Researcher: The target is bacterial glucose 1-dehydrogenase 2.

Target sequence: MPKAELEDRWALVTGGGTRLGAVISKELARAGCHVLVHYRTHDKGAREVADEIRLTGRNAKSFKADLTCSEQLHALAQWTKETTEGRLGVLVHNAANFERVEPKDLTQEHWDRALALNAGAPYRLTLALSDALAAARGSVIAMACVSALKPWKNYVPYATSKAALFHTVKGLALAMAPDVRVNAVAPGAVLLPEHYDTSKQARLLNRIALQRFGEPGDIARAVRFLAENDYITGQMIVVDGGLALA

Starting minibinder: NEEEVEEIKQILIFLVKILKEIVQPFIKAVDNSDSDGDDEDEFEFFLSNQYYELEELLSDLEDDNISEETLKEYIEEFIELAREFVRVVDSVFN

A model of the two together, with the target as the first chain:
């Protein structure tokens, strides 16, 4: 009973060279993918992830693009189609900004940047790659956020952009069926501060139903699961140990 | 130009390390706070992201082959991180 197998499929991970994106890129490589690593500024991180993946016998390359720039977004899409010979098995939208702005200081530019990068770019890049995704019967996974459901007062443009992103996931799931599945993953507290003490750890753990912190690998395995399960589309999987229910 | 790029790179590395050391006490102060809720979570999220962005910038600067154009992008990134840090800390503690 084969799932949507990932062996020898191409994946594109936006923001795939640092933090959670690097872990996702490597997890897809462990699943057998060749991985294209997008970055905007962190060239070394993207290059190191690609190098590490190549050492495992998979193909990997990196590409610099500002996804809020239409010309650069389409250059990434064209490069992806050329590199994958028109067959993209997995597209992960991980690139985002997380700008904190108090409501009284909010400008049009804050709003525009959050929506353009966190919601608009995933939509436009998915459409630019729609033929390559369909040809491979691929899947799209967007990195969502529980703030799409429960916002913070100083992150309103960010939270709004993530709500728009999840609604876009649902819309694209309908529009691109049956050839392409589109889903989301909402991480919880899986990227722990480098420096912590006992009191903070105890407070956060009391709020997490599973009574332990997650790891970036928990998120990456959920991405892989969605890429492999060919009966899931239009869904958001929250991976947070139950934190959002607290 | 190559000599100047290397000198500017080393200065930026020093400044990034200093800002990281400035951010750490604020993280510890939040960690030791008895208060909880959305305001503390927001500030901790901000501080953690700042620290991580500085770590990644420092890693980028350790690259041996940084063009002048790329170094300018890193300088701009540092300036943005530093301005945002000051603005938010001022907002939280005023």
């Amino acid at each position: 009973m084969p799932k949507a197998e990932l062996e020898d499929r191409w994946a594109l991970v936006t923001g795939g060279g640092t933090r959670l994106g690097a872990v996702i890129s490597k997890e897809l490589a462990r699943a057998g993918c060749h991985v294209l690593v997008h970055y905007r500024t962190h060239d070394k991180g993207a290059r190191e992830v690609a190098d590490e993946i190549r050492l495992t016998g998979r193909n990997a390359k990196s590409f610099k693009a500002d996804l809020t720039c239409s010309e650069q977004l389409h250059a990434l899409a064209q490069w992806t189609k050329e590199t994958t010979e028109g067959r993209l098995g997995v597209l992960v939208h991980n690139a985002a900004n997380f700008e904190r702005v108090e409501p009284k200081d909010l400008t049009q530019e804050h709003w525009d940047r959050a929506l353009a990068l966190n919601a608009g770019a995933p939509y436009r890049l998915t459409l630019a790659l729609s033929d390559a995704l369909a040809a491979a019967r691929g899947s799209v996974i967007a990195m969502a956020c529980v703030s799409a459901l429960k916002p913070w007062k100083n992150y309103v443009p960010y939270a709004t952009s993530k709500a728009a992103l999840f609604h876009t996931v649902k819309g694209l799931a309908l529009a691109m069926a049956p050839d392409v599945r589109v889903n989301a993953v909402a991480p919880g507290a899986v990227l722990l501060p480098e420096h912590y003490d006992t009191s903070k750890q105890a407070r956060l753990l009391n709020r997490i139903a599973l009574q332990r912190f997650g790891e970036p690998g928990d998120i990456a395995r959920a991405v892989r699961f969605l890429a492999e399960n060919d009966y899931i589309t239009g869904q958001m999987i929250v991976v947070d140990g139950g934190l959002a229910l607290a | 130009n190559e000599e100047e790029v290397e000198e500017i790179k080393q200065i930026l590395i020093f400044l990034v390390k200093i800002l990281k050391e400035i951010v750490q006490p604020f993280i510890k102060a939040v960690d030791n706070s008895d208060s909880d809720g959305d305001d503390e979570d927001e500030f901790e999220f901000f501080l953690s992201n700042q620290y991580y962005e500085l770590e990644e910038l420092l890693s980028d600067l350790e690259d041996d082959n940084i063009s002048e154009e790329t170094l300018k992008e890193y300088i701009e990134e540092f300036i943005e991180l530093a301005r945002e840090f000051v603005r938010v800390v001022d907002s939280v503690f005023n």

Modeller: All structures and binding effects here are computed, not measured.

Researcher: Binder D41, in helix 2, rests on target W152 and forms a salt bridge with R207. Does D41L push affinity up or down?

Modeller: Neither, by prediction, so D41 stays. Leucine lies against target L204 while binder D38 takes over the R207 bridge, which may even out the trade.

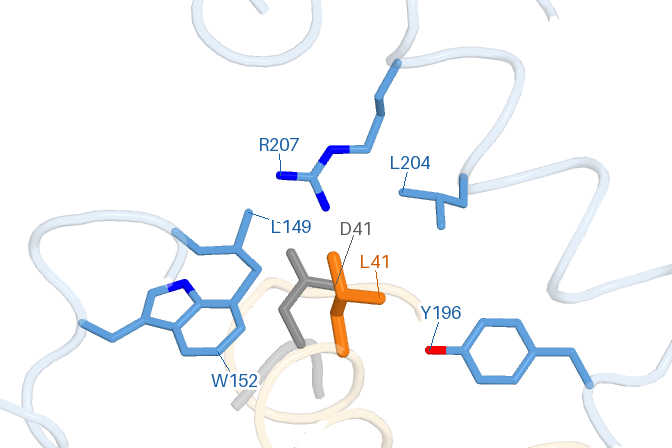
D41L, with the old side chain gray, the new one orange, and target residues including W152, L204 and R207 blue. In every panel, a dashed line is a polar contact in that particular model; the text counts only contacts that most of the models share.

Researcher: Binder loop residue D63 bridges to target R47 but sits near negative D43. How would binding shift with D63V?

Modeller: It is predicted to weaken, so we keep D63. Valine touches target K44; losing the bridge probably outweighs relieving the repulsion.

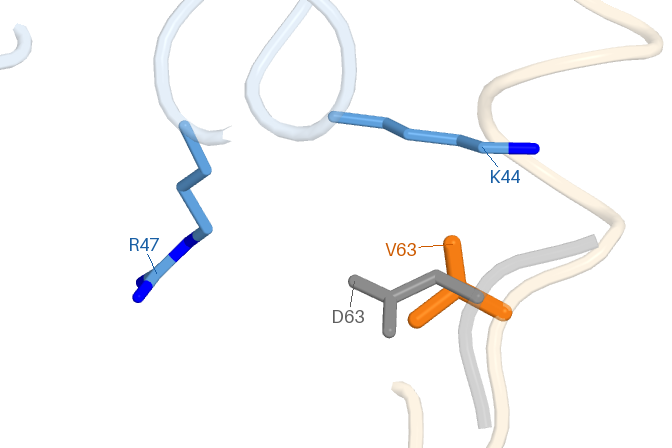
D63V beside target K44 and R47.

Researcher: Binder I27, in helix 1, only grazes target H195. What is the expected effect of I27F?

Modeller: It is expected to enhance binding, giving the best design so far. Phenylalanine meets target P193 and Y196, and its backbone hydrogen-bonds to K200. Binder S48 and Y51 also reach P193, suggesting a snugger fit around that loop.

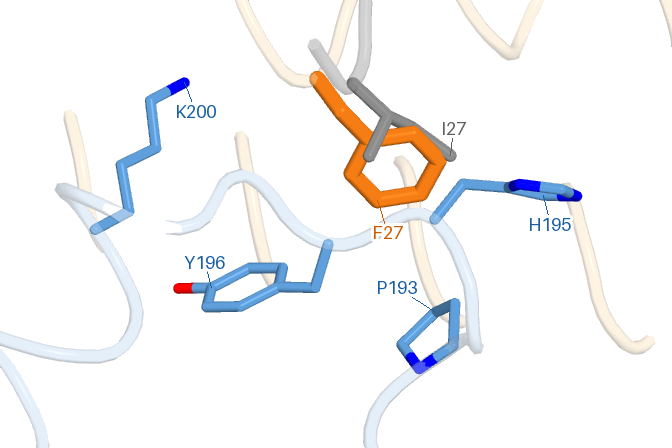
I27F with target P193, H195, Y196 and K200.

Researcher: Binder S59's backbone hydrogen-bonds to target K44, D60 bonds to target H42, and E73 pairs with target K64. Which way does S59W+D60Y+E73W move affinity?

Modeller: Far down in the prediction, so none is kept. The rings find contacts along the target's R40 to E48 stretch, but binder F27 leaves target P193 and Y196. Their combined bulk may displace the binder.

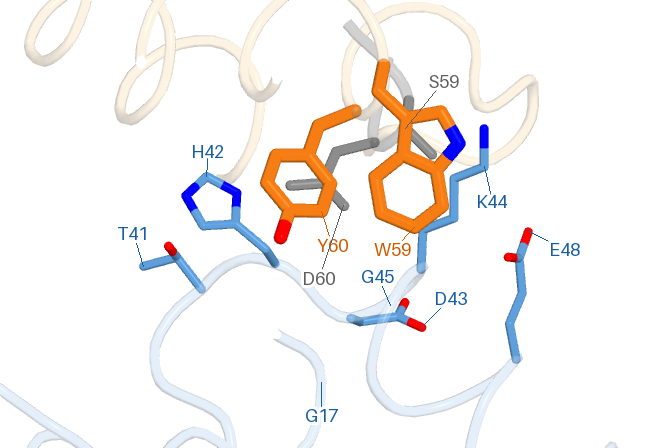
S59W+D60Y near target H42, K44, G45 and E48.

Researcher: Binder F27 covers target P193 and Y196, D38 skims target W152, and E56 engages target T18, R19 and H42. How would binding respond to F27Q+D38E+E56S?

Modeller: Modelled binding weakens, and the swaps are dropped. Q27 hydrogen-bonds to target H195 and E38 bridges to target K150, but S56 touches only target H42. Losing an R19 salt bridge may matter, though no swap is isolated.

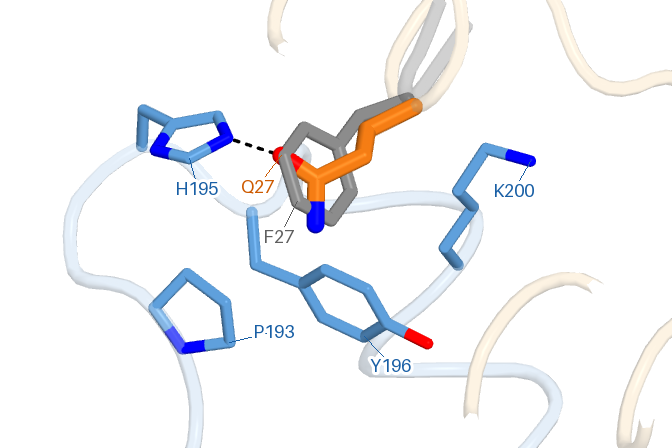
F27Q among target P193, H195, Y196 and K200.

Researcher: Binder S91, in helix 3, hydrogen-bonds to target E102. What should I expect from S91D?

Modeller: Essentially no predicted effect, so serine remains. Aspartate touches E102 without that bond and puts like charges together; the contacts don't explain why this is tolerated.

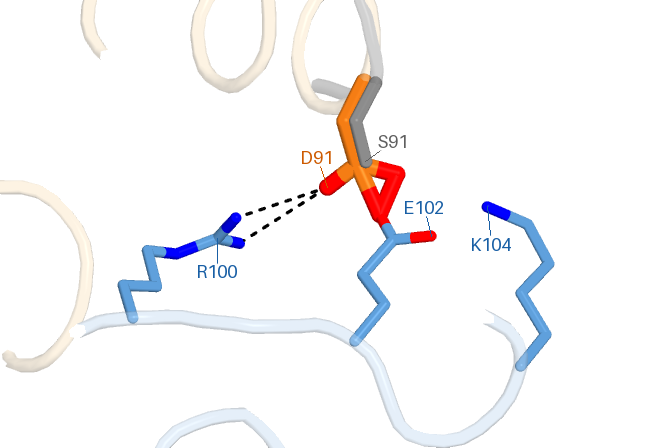
S91D near target R100, E102 and K104.

Researcher: Binder E56 hydrogen-bonds to target T18 and H42 and bridges to R19, while binder E77 brushes target T41 and H42. Does E56D+E77A raise or lower affinity?

Modeller: It raises computed affinity, making this the best design so far. The shorter D56 loses those hydrogen bonds but keeps the bridge, and A77 has no stable partner. Binder D38 and E40 gain bridges to target K150 and R207, so the pair may help by reseating helix 2.

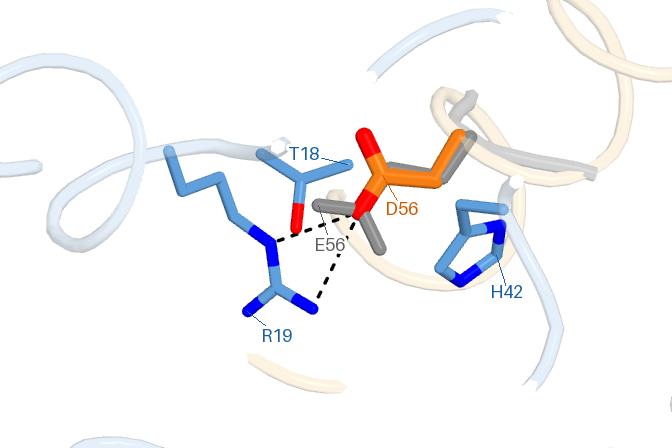
E56D with target T18, R19 and H42.

Researcher: Binder D31 has no lasting contact, while E42 bridges to target R100 and touches N154 and Y155. How would binding change with D31N+E42Q?

Modeller: It is predicted to hold level, so neither is adopted. N31 stays free, and Q42 lies against target W152 and Y155. Binder D39 picks up R100, perhaps compensating for the lost bridge.

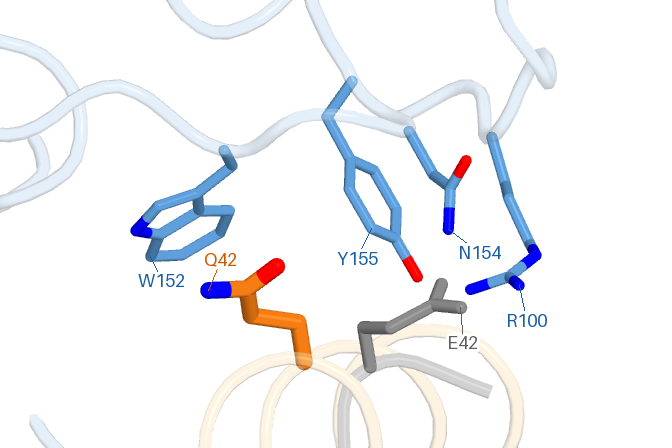
E42Q beside target R100, W152, N154 and Y155.

Researcher: Binder V23 lacks a steady partner, E42 pairs with target R100, and E44 touches target Y196 and bridges to K200. What is expected of V23T+E42Q+E44L?

Modeller: Enhanced predicted binding, so all three enter the best design so far. T23 hydrogen-bonds to target Y196, Q42 meets target W152 and Y155, and L44 nestles against target L192 and Y196. Since E42Q changes little alongside D31N, the hydrogen bond and nonpolar packing around Y196 are plausible causes, though neither is tested alone.

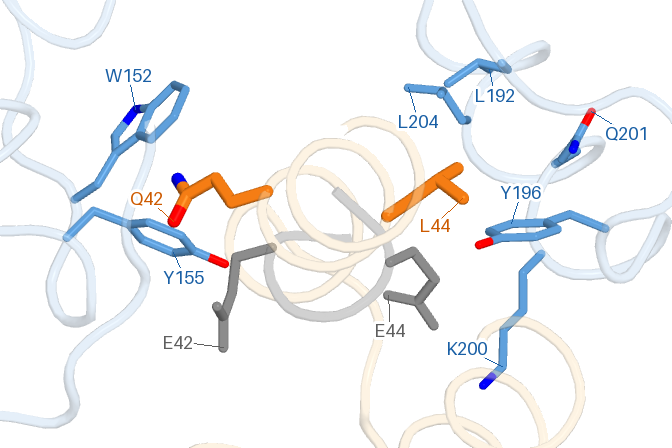
E42Q+E44L with target W152, Y155, L192 and Y196.

Researcher: Binder S48, in helix 2, sits against target P193. Does S48T send affinity up or down?

Modeller: Down, as modelled, so S48 stays. Threonine contacts target V190 instead, and binder F45 loses target A189. The extra methyl group may not fit the original packing.

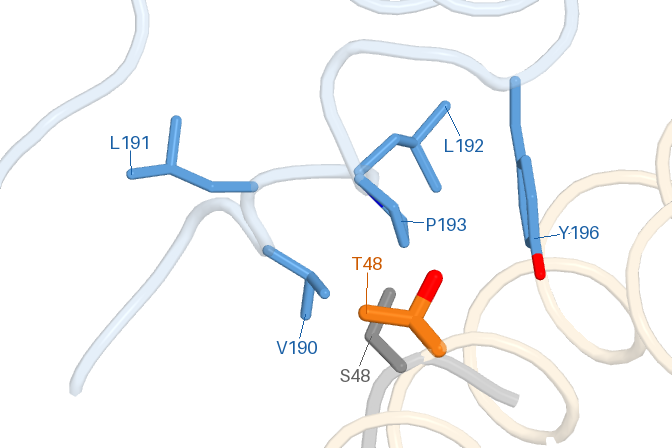
S48T near target V190, L192 and P193.

Researcher: Binder D56 bridges to target R19 between T18 and H42, and binder V88 hardly reaches target R100. How would binding fare with D56K+V88W?

Modeller: It is predicted to weaken greatly, and both are discarded. No reliable bound arrangement emerges, so the new contacts are unknown. Lysine might repel R19, but the bulky tryptophan could also contribute.

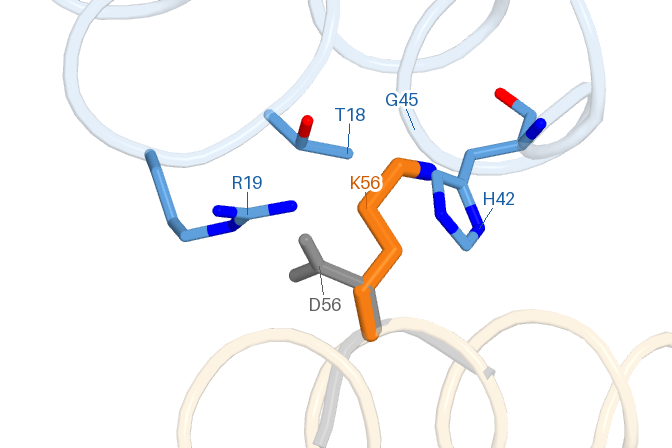
D56K laid onto the earlier design's pose, beside target T18, R19 and H42.

Researcher: Binder F27 now leans on target K200, and E84 lies near target E99. What effect should F27Q+E84D have?

Modeller: Little or none is expected, so neither carries forward. Q27 keeps the backbone bond to K200, touches target Y196 and hydrogen-bonds to target D197's backbone, while D84 still faces a like charge. Polar contacts may substitute for the ring here.

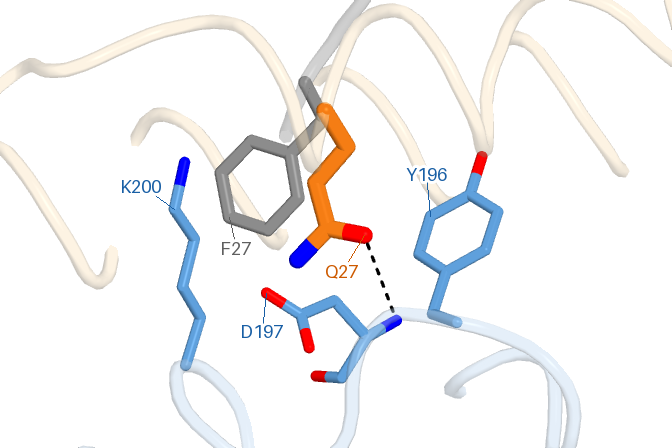
F27Q with target Y196, D197 and K200.

Researcher: Binder F27 touches target K200, L44 touches target L192 and Y196, and S91 bonds to target E102. Is affinity higher or lower with F27L+L44T+S91L?

Modeller: Lower, by prediction, so these are set aside. L27 shifts to target P193 and H195, T44 trades target L192 for a K200 hydrogen bond, and L91 meets target R100. Binder T23 and Q24 both lose target Y196, which may explain the decline without singling out one swap.

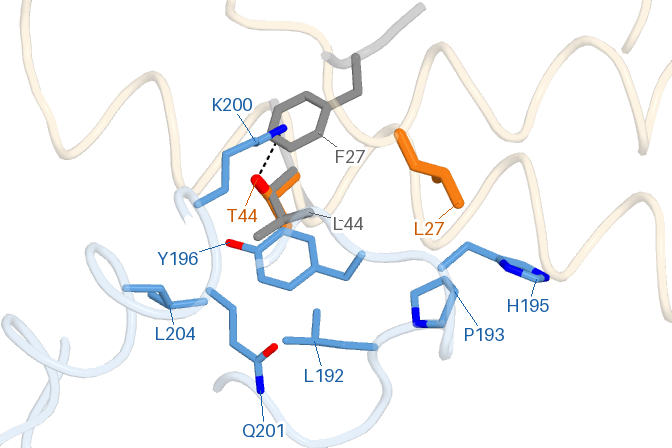
F27L+L44T among target L192, P193, H195, Y196 and K200.

Researcher: Binder E73, in helix 3, forms a salt bridge with target K64. How would binding shift with E73Y?

Modeller: Computed binding weakens, so glutamate remains. Tyrosine still touches K64, but a neutral ring apparently cannot replace the charge pair.

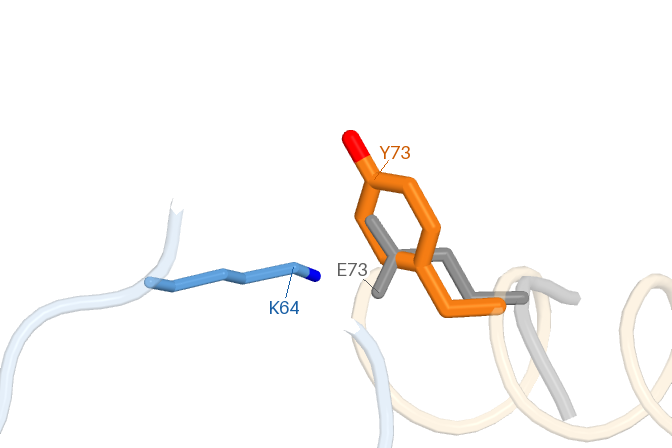
E73Y beside target K64.

Researcher: Binder F46, in helix 2, is tucked against target F98, E99, R100 and Y155. What is the expected effect of F46K?

Modeller: It is expected to diminish binding, so F46 stays. Lysine hydrogen-bonds to target F98's backbone and still touches R100, but loses E99 and Y155. This aromatic patch probably prefers a ring to a positive charge beside its arginine.

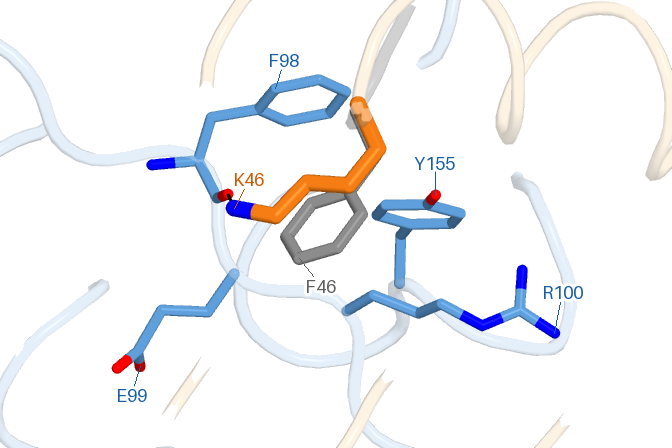
F46K with target F98, E99, R100 and Y155.

Researcher: Which design comes out best overall?

Modeller: The one carrying V23T+I27F+E42Q+E44L+E56D+E77A. It is predicted to bind far better than the start, with a confidently modelled interface.

Final sequence: NEEEVEEIKQILIFLVKILKEITQPFFKAVDNSDSDGDDEDQFLFFLSNQYYELEDLLSDLEDDNISEETLKEYIEAFIELAREFVRVVDSVFN

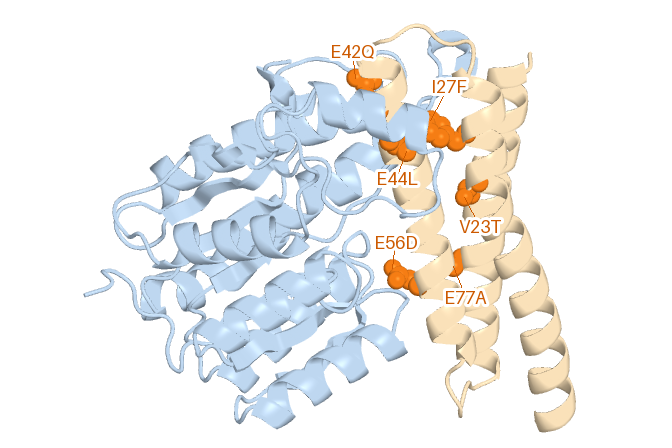
The final complex, with the target pale blue, the binder pale orange and side chains that differ from the start as orange spheres.

Researcher: What does this target want from a binder?

Modeller: The predictions favor a nonpolar core on helix 2. Binder L44, F45, Y51 and Y52 cover the target's A189 to Y196 loop, with little S48 among them, and aromatic F46 meets target F98 and Y155. Helix 1 adds a hydroxyl at T23 for target Y196. At binder position 27, phenylalanine is favored over isoleucine, though glutamine appears tolerated in the final setting.

Around that core, they favor binder acids facing target bases: D56 at R19, D63 at R47, E73 at K64, and D38, E40 and D41 near K150, K200, R203 and R207. They disfavor trading the bridges at binder positions 63 or 73 for packing, branching at 48, lysine at 46, large aromatics at 59, 60 and 73 together, and the combination D56K+V88W.